Interviewer: We start with a nanobody against YjbR, a protein from Actinomycetes.

The target sequence is: MSATGDDVRAYALSLAETSEQFAWGMPIFRVAGKLFLTLPENETSMAVRCPAVDRDELVVAEPEKFWIAAHEANNPWVRVRLAALDDRDELEAIVLDSWRQAAPRHLLDDAE

The starting design is: EVQLAESGGGLVEPGGSLRLSCAASGRVSSIIGMGWGRQAPGKQRELVATITADGYIKYVDSVKGRFTISRDNAKNTVYLQMNSLKPEDTAVYYCNALYWASDDLIKESWGQGTQVTVSS

Predicted complex (target, then binder):
């Protein structure tokens, strides 16, 4: 799948209490005010929340999809190359997982 | 925090060139991007050129082909090479950085500004 920033945006904005803002024209997404997703690199990649142990495993297992940006290395974030994703279900699963890491408890209880 | 120190402004004739420099200090490993904005008298501040840590460069249309932004990663310094300067480029030029202040917080820092005047 050649996923795009528009695919990511459409799915992210379908999630509860999710809003889009911009930092230097770079889309950033917050759930109830907490950042969980950015679209850097002219929307050719996304950055999502990912615990450091899981991120290291993803980068080793699928380096064509996942990497660590140097300026994000000390934060629990991973970069995802959108054009390398297999399908929409994979895209949505990655975005939703990040959203769940940032979402307040009342949204997690309702979504389950 | 990120502190920015800029230099290189001045007075030039139309068609001339200037090179602006901006050195970043502080949380430089967390910089998402650096760039330049400008504010002419009576006008809104506009970003004119940006370069991200990933290497993506953007320009506003009014400066494309005349201005070149570049970065020296070893010095955490960004440059703006301004060629073919026009009177409408006259403004205070501000260095700008976007950075992770924490794992949840993205902030901007602005420099003090340097005057660029293009006059015949």

How does it sit?

Designer: The structures and the effects on binding are all computed, not measured, and may be mistaken. Numbering runs sequentially along each chain, with no antibody scheme.

The binder's L47, T50, N96, L98 and E108 gather around target W24. Binder I32 and A53 meet target H71, while Y56 lies against target E41 and N42. In CDR3, W100 rests on target L35, E72 and W77, and D104 forms a salt bridge with target R49.

Interviewer: The first step is V28T, in the binder's CDR1. What happens?

Designer: V28 has no steady contact with the target. The change scores level with the start, so valine stays. Threonine makes no lasting contact either, though a salt bridge appears between binder D104 and target K34.

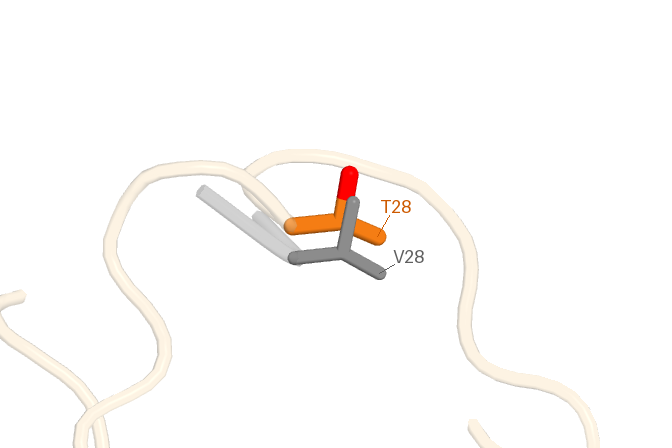
V28T is shown with the old side chain gray and the new one orange; target residues, blue in close-ups, are too distant to appear. Only one of the repeated predictions is pictured each time, with dashes for its possible hydrogen bonds; the text counts only contacts that most of the models share.

Interviewer: What about D54L in CDR2?

Designer: D54 forms a salt bridge with target R79 but also presses against the like-charged E41. Leucine comes out ahead in the prediction and is kept. It settles on target W67 and H71, so relief from repulsion and new hydrophobic contact probably outweigh the lost bridge.

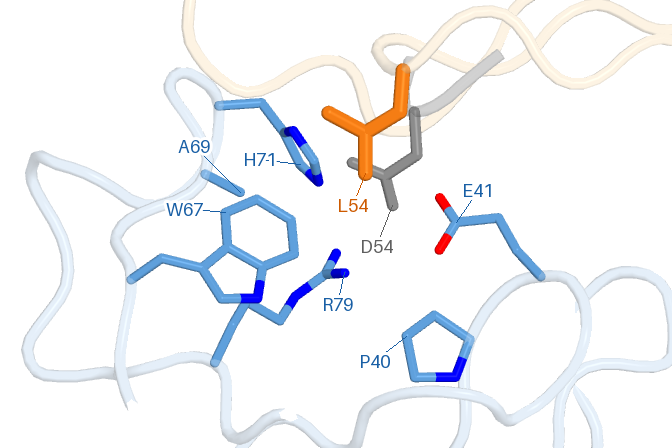
D54L is shown among target E41, W67, H71 and R79.

Interviewer: And S30G in CDR1?

Designer: S30 only grazes target H71. The prediction hardly moves, and serine stays. Glycine brushes the same residue, suggesting that the hydroxyl contributes little.

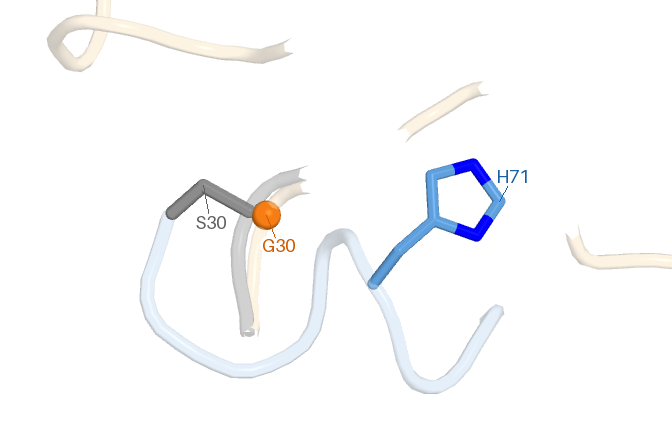
S30G is shown beside target H71.

Interviewer: How does L98W fare in CDR3?

Designer: L98 lies against target A23 and W24. Tryptophan scores far below the best design so far and is dropped. No reliable pose emerges; the double ring may be too large for this spot.

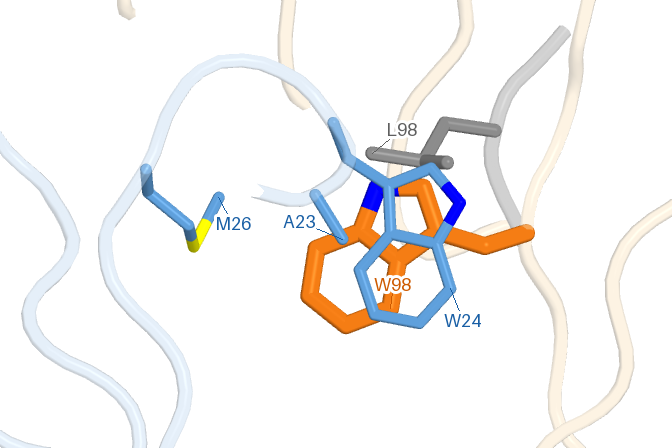
L98W is shown with target A23, W24 and M26.

Interviewer: What does I106L do?

Designer: I106, also in CDR3, leans on target L35. The change is a predicted loss, so isoleucine stays. Leucine keeps that contact and adds target I28, so the contacts don't explain the result.

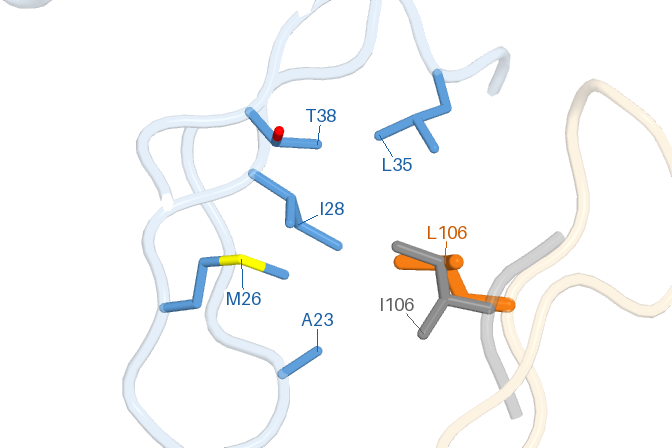
I106L is shown near target A23, I28 and L35.

Interviewer: And D103H, in the same loop?

Designer: D103 rests on target P76 and makes a backbone hydrogen bond to W77. Histidine comes out far behind in the prediction and is discarded. The complex cannot be placed with confidence. Losing the negative charge or fitting in a ring could be responsible.

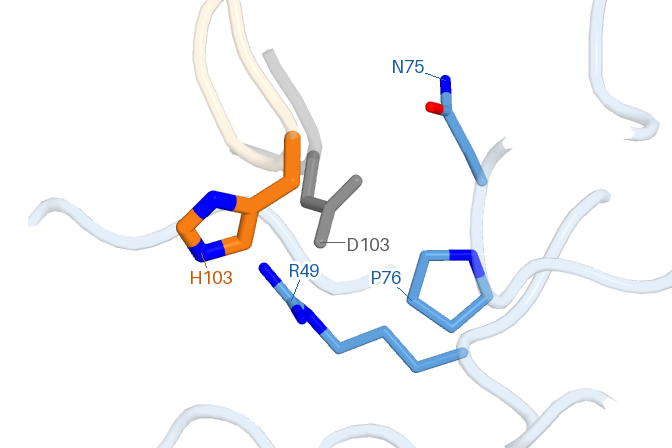
D103H is laid onto the earlier design's pose, near target R49, N75 and P76.

Interviewer: What happens with L98Y?

Designer: This again replaces the leucine against target A23 and W24. The variant is predicted to bind much more weakly, and leucine stays. As with tryptophan, the pose is uncertain, which suggests little room for an aromatic ring.

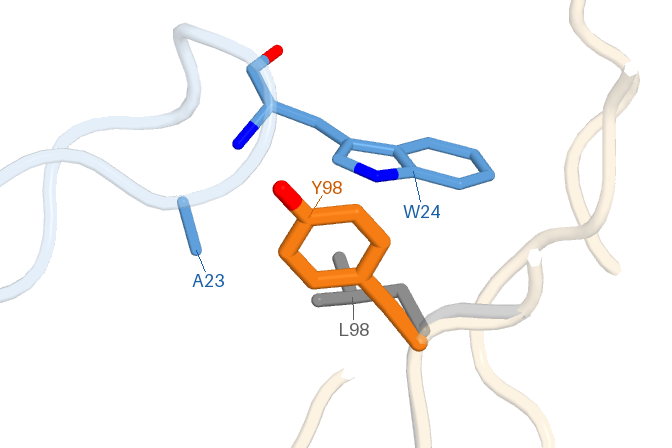
L98Y is laid onto the earlier design's pose, beside target A23 and W24.

Interviewer: How about L54Y?

Designer: L54 sits on target W67 and H71. Tyrosine brings a large predicted loss and is not kept. There is no dependable pose to inspect, but the site may suit a moderate nonpolar side chain better than either an acid or a long ring with a hydroxyl.

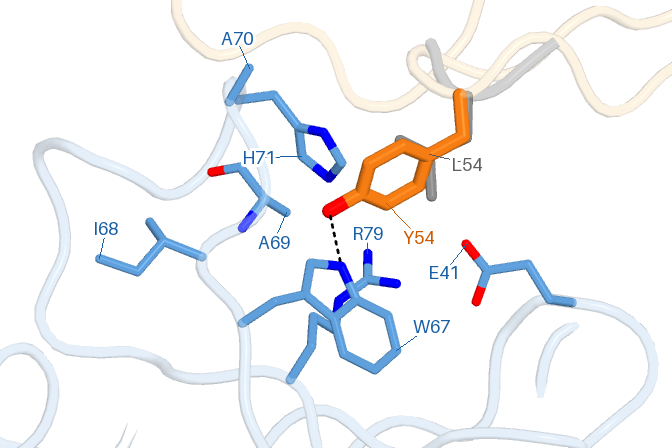
L54Y is shown among target E41, W67, A69, H71 and R79.

Interviewer: What of I32N in CDR1?

Designer: I32 contacts target H71. Asparagine scores far below the best design so far, so isoleucine remains. No trustworthy pose results. The two are similar in size, so the likely cost is trading a hydrophobic surface for a polar amide.

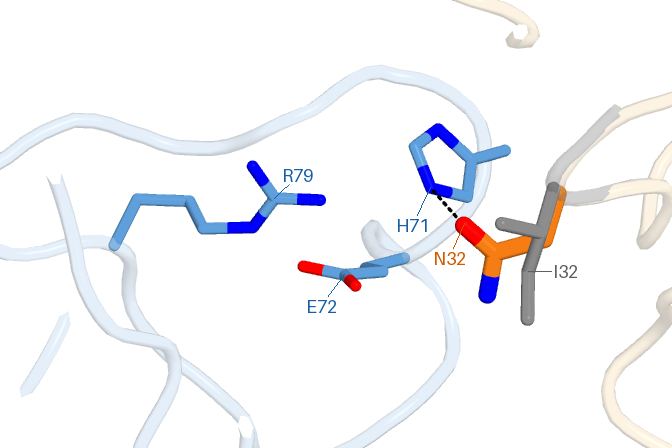
I32N is shown with target H71, E72 and R79.

Interviewer: The next step is a pair, T52W/D103E. How does it go?

Designer: T52 in CDR2 just brushes target E41, while D103 touches target P76 and has its backbone hydrogen bond to W77. The pair is predicted to bind more tightly, and both changes carry forward. W52 spreads across target W24, M26 and E41. E103 keeps the aspartate's contacts and adds target N75, and binder L54 now reaches target E41. The indole plausibly fills unused space while glutamate extends the reach of an acid, but this step cannot divide the credit.

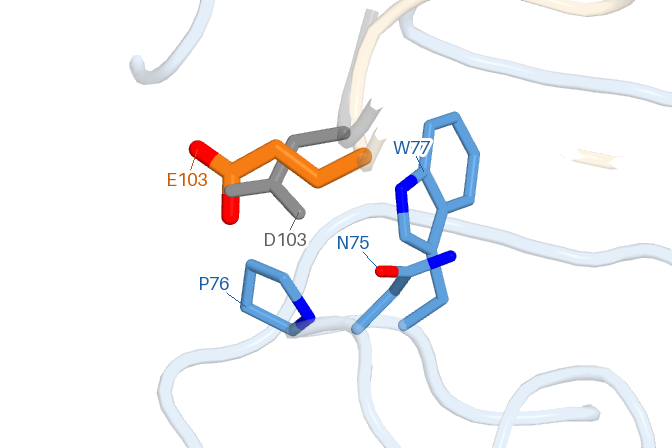
D103E is shown with target N75, P76 and W77.

Interviewer: And L98I?

Designer: L98 still meets target A23 and W24. Isoleucine comes out behind in the prediction and is dropped. It holds W24 but loses A23, although binder W100 gains a hydrogen bond to target E72. Branching close to the backbone may fit awkwardly here.

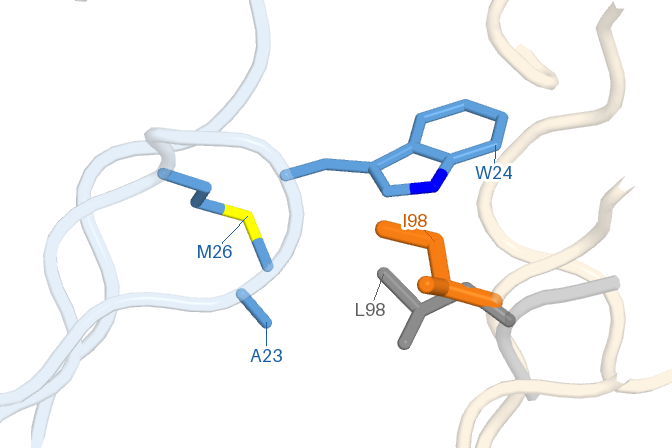
L98I is shown beside target A23, W24 and M26.

Interviewer: What about L98G?

Designer: The same leucine, against target A23 and W24, gives way to glycine. This is a predicted gain and becomes the best design so far. G98 scarcely touches W24, but other contacts shift. Binder I32 gains target W24, W52 gains target P40, and I106 gains target A23. Binder L47 and N96 stop packing against W24, and L54 leaves target E41. Removing the side chain probably lets the surfaces settle differently, which fits the losses with bulky or rigidly branched replacements.

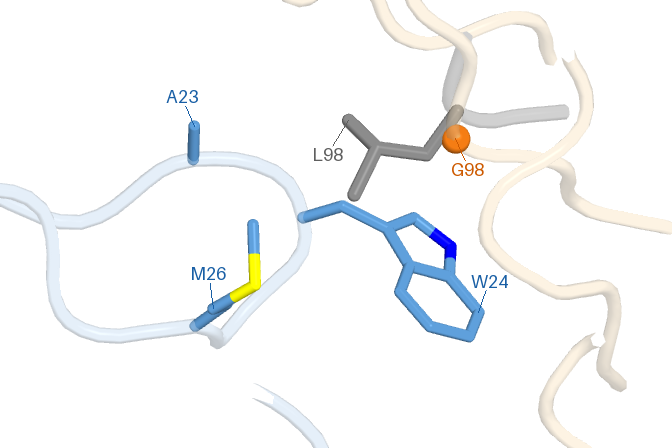
L98G is shown beside target A23, W24 and M26.

Interviewer: How does G33K fare in CDR1?

Designer: G33 makes glancing contact with target W24. Lysine is predicted to bind far more weakly, so glycine stays. The pose is unresolved; a long, charged side chain may crowd the space around W24.

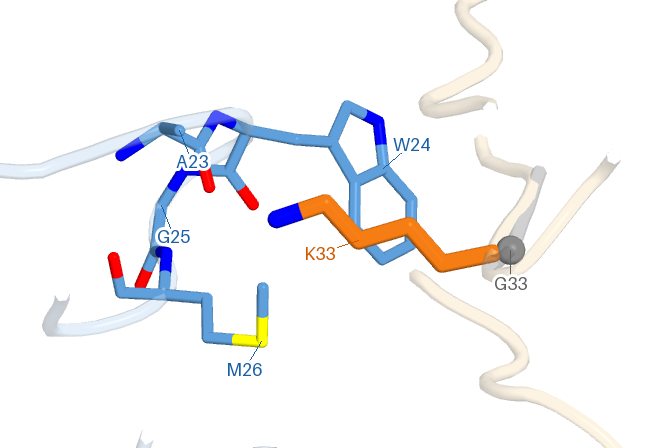
G33K is laid onto the earlier design's pose, near target A23, W24, G25 and M26.

Interviewer: And E108S in CDR3?

Designer: E108 lies against target W24. Serine scores about the same and is not adopted. It only skims W24, so the glutamate's contact seems dispensable.

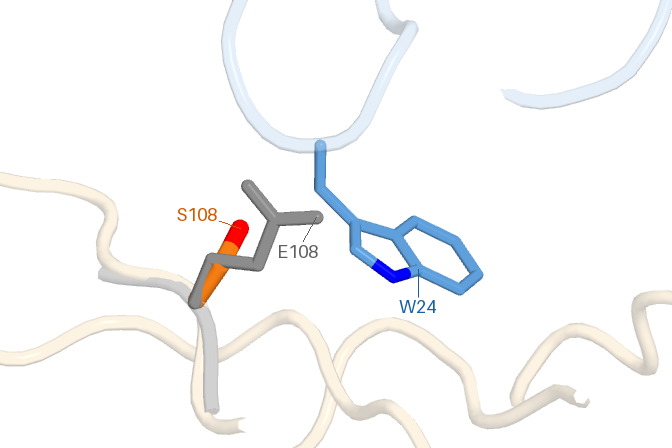
E108S is shown with target W24.

Interviewer: What does S29F/I51R do?

Designer: S29 in CDR1 grazes target H71, and I51 in CDR2 grazes target W24. The pair scores below the best design so far, and neither is kept. F29 brushes target N74 and N75, while R51 remains at the fringe of W24. Both add bulk without firm contact, and either could be responsible.

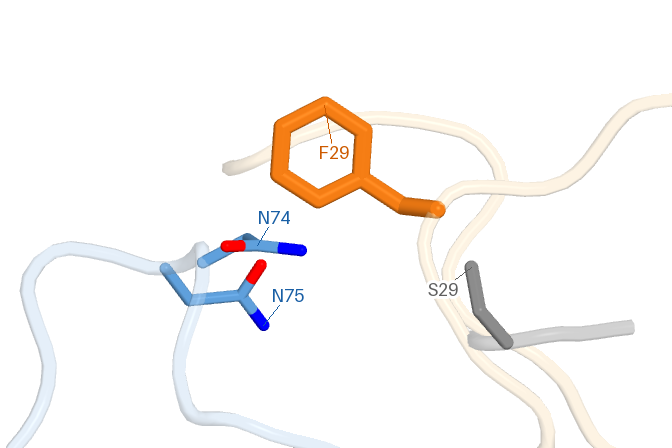
S29F is shown near target N74 and N75, with the old binder laid onto the new pose.

Interviewer: How about W52I?

Designer: W52 covers target W24, M26, P40 and E41. The predicted loss is large, and tryptophan stays. Isoleucine yields no convincing pose, probably because it cannot span that patch. This supports an important role for W52 in the current design.

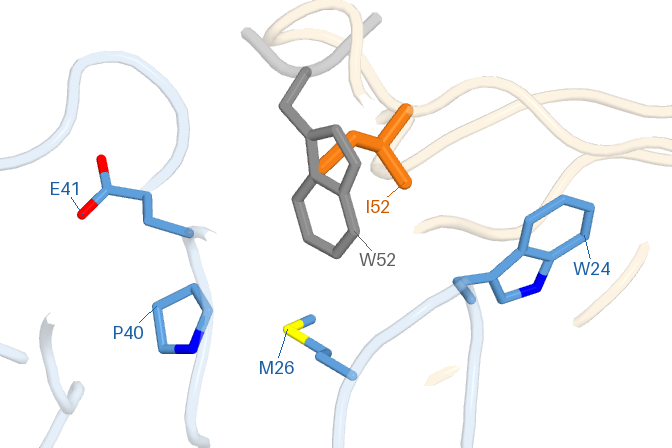
W52I is shown among target W24, M26, P40 and E41.

Interviewer: And S29P?

Designer: S29 has only its light touch on target H71. The prediction is essentially unchanged, so serine stays. Proline touches H71 just as lightly, and the loop apparently tolerates its rigidity.

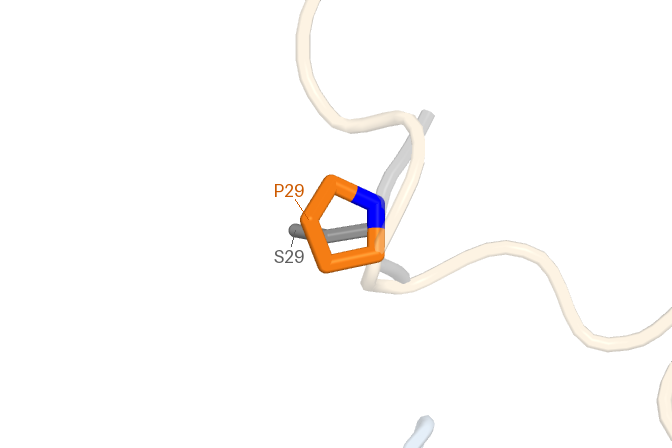
S29P is shown with no target residue close enough to draw.

Interviewer: What happens with G98A/D104R?

Designer: G98 skims target W24, and D104 forms the salt bridge with target R49. The pair comes out far behind in the prediction and is dropped. No reliable pose remains. Arginine could repel R49, and alanine's methyl could crowd W24, but the effects cannot be separated.

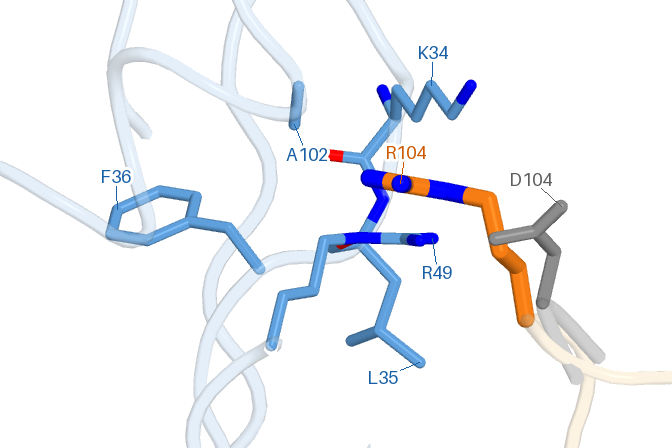
D104R is laid onto the earlier design's pose, near target K34, L35 and R49.

Interviewer: And Y56F in CDR2?

Designer: Y56 rests on target E41 and N42. Phenylalanine scores on a par with it, and tyrosine stays. Both contacts persist and binder L54 regains target E41, suggesting that the hydroxyl is unnecessary.

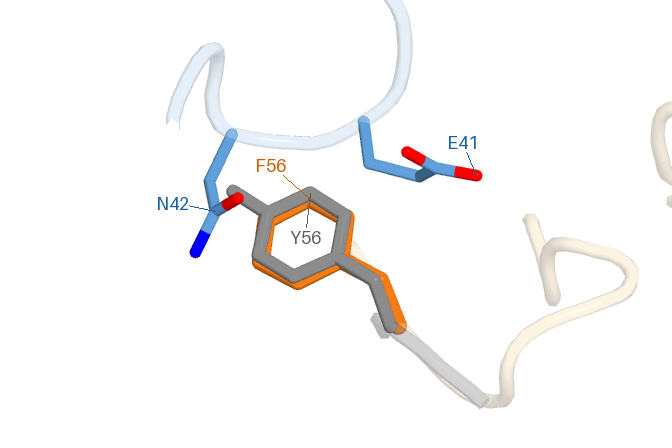
Y56F is shown with target E41 and N42.

Interviewer: Which design is best overall?

Designer: The one carrying T52W/D54L/L98G/D103E. It scores far above the start, and its interface is predicted with confidence.

Its sequence is: EVQLAESGGGLVEPGGSLRLSCAASGRVSSIIGMGWGRQAPGKQRELVATIWALGYIKYVDSVKGRFTISRDNAKNTVYLQMNSLKPEDTAVYYCNAGYWASEDLIKESWGQGTQVTVSS

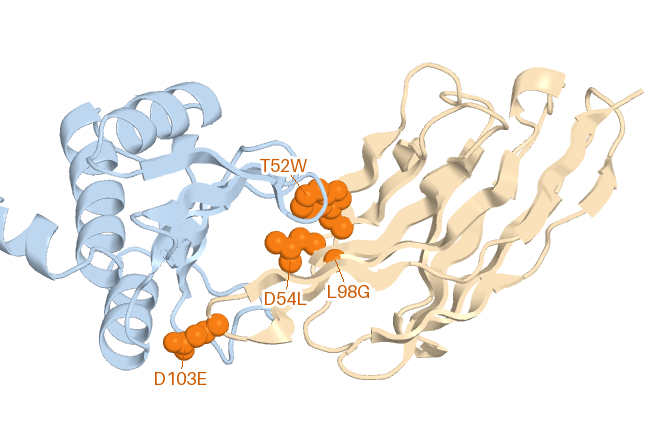
The whole complex shows the target in pale blue and the binder in pale orange, with the side chains changed by T52W/D54L/L98G/D103E as orange spheres.

Interviewer: So what does this target want from a binder?

Designer: The predictions favor enclosing target W24 without crowding it. Binder I32, T50 and W52 pack around it, N96 supplies a hydrogen bond, and glycines at 33 and 98 appear to leave room. They favor a hydrophobic residue at binder position 32, a broad aromatic at 52, and leucine at 54, which ends up against target A69 and H71. Either tyrosine or phenylalanine serves at 56.

In CDR3, the favored design has W100 against target L35, T38, E72 and W77, though no step tests that position. It keeps isoleucine at 106, an acid at 103 beside target N75 and P76, and another at 104 paired with target R49.

The predictions argue against aromatics or isoleucine at 98, lysine at 33, asparagine at 32, isoleucine at 52, aspartate or tyrosine at 54, and histidine at 103. A positive charge at 104 is suspect, but appears only alongside another change.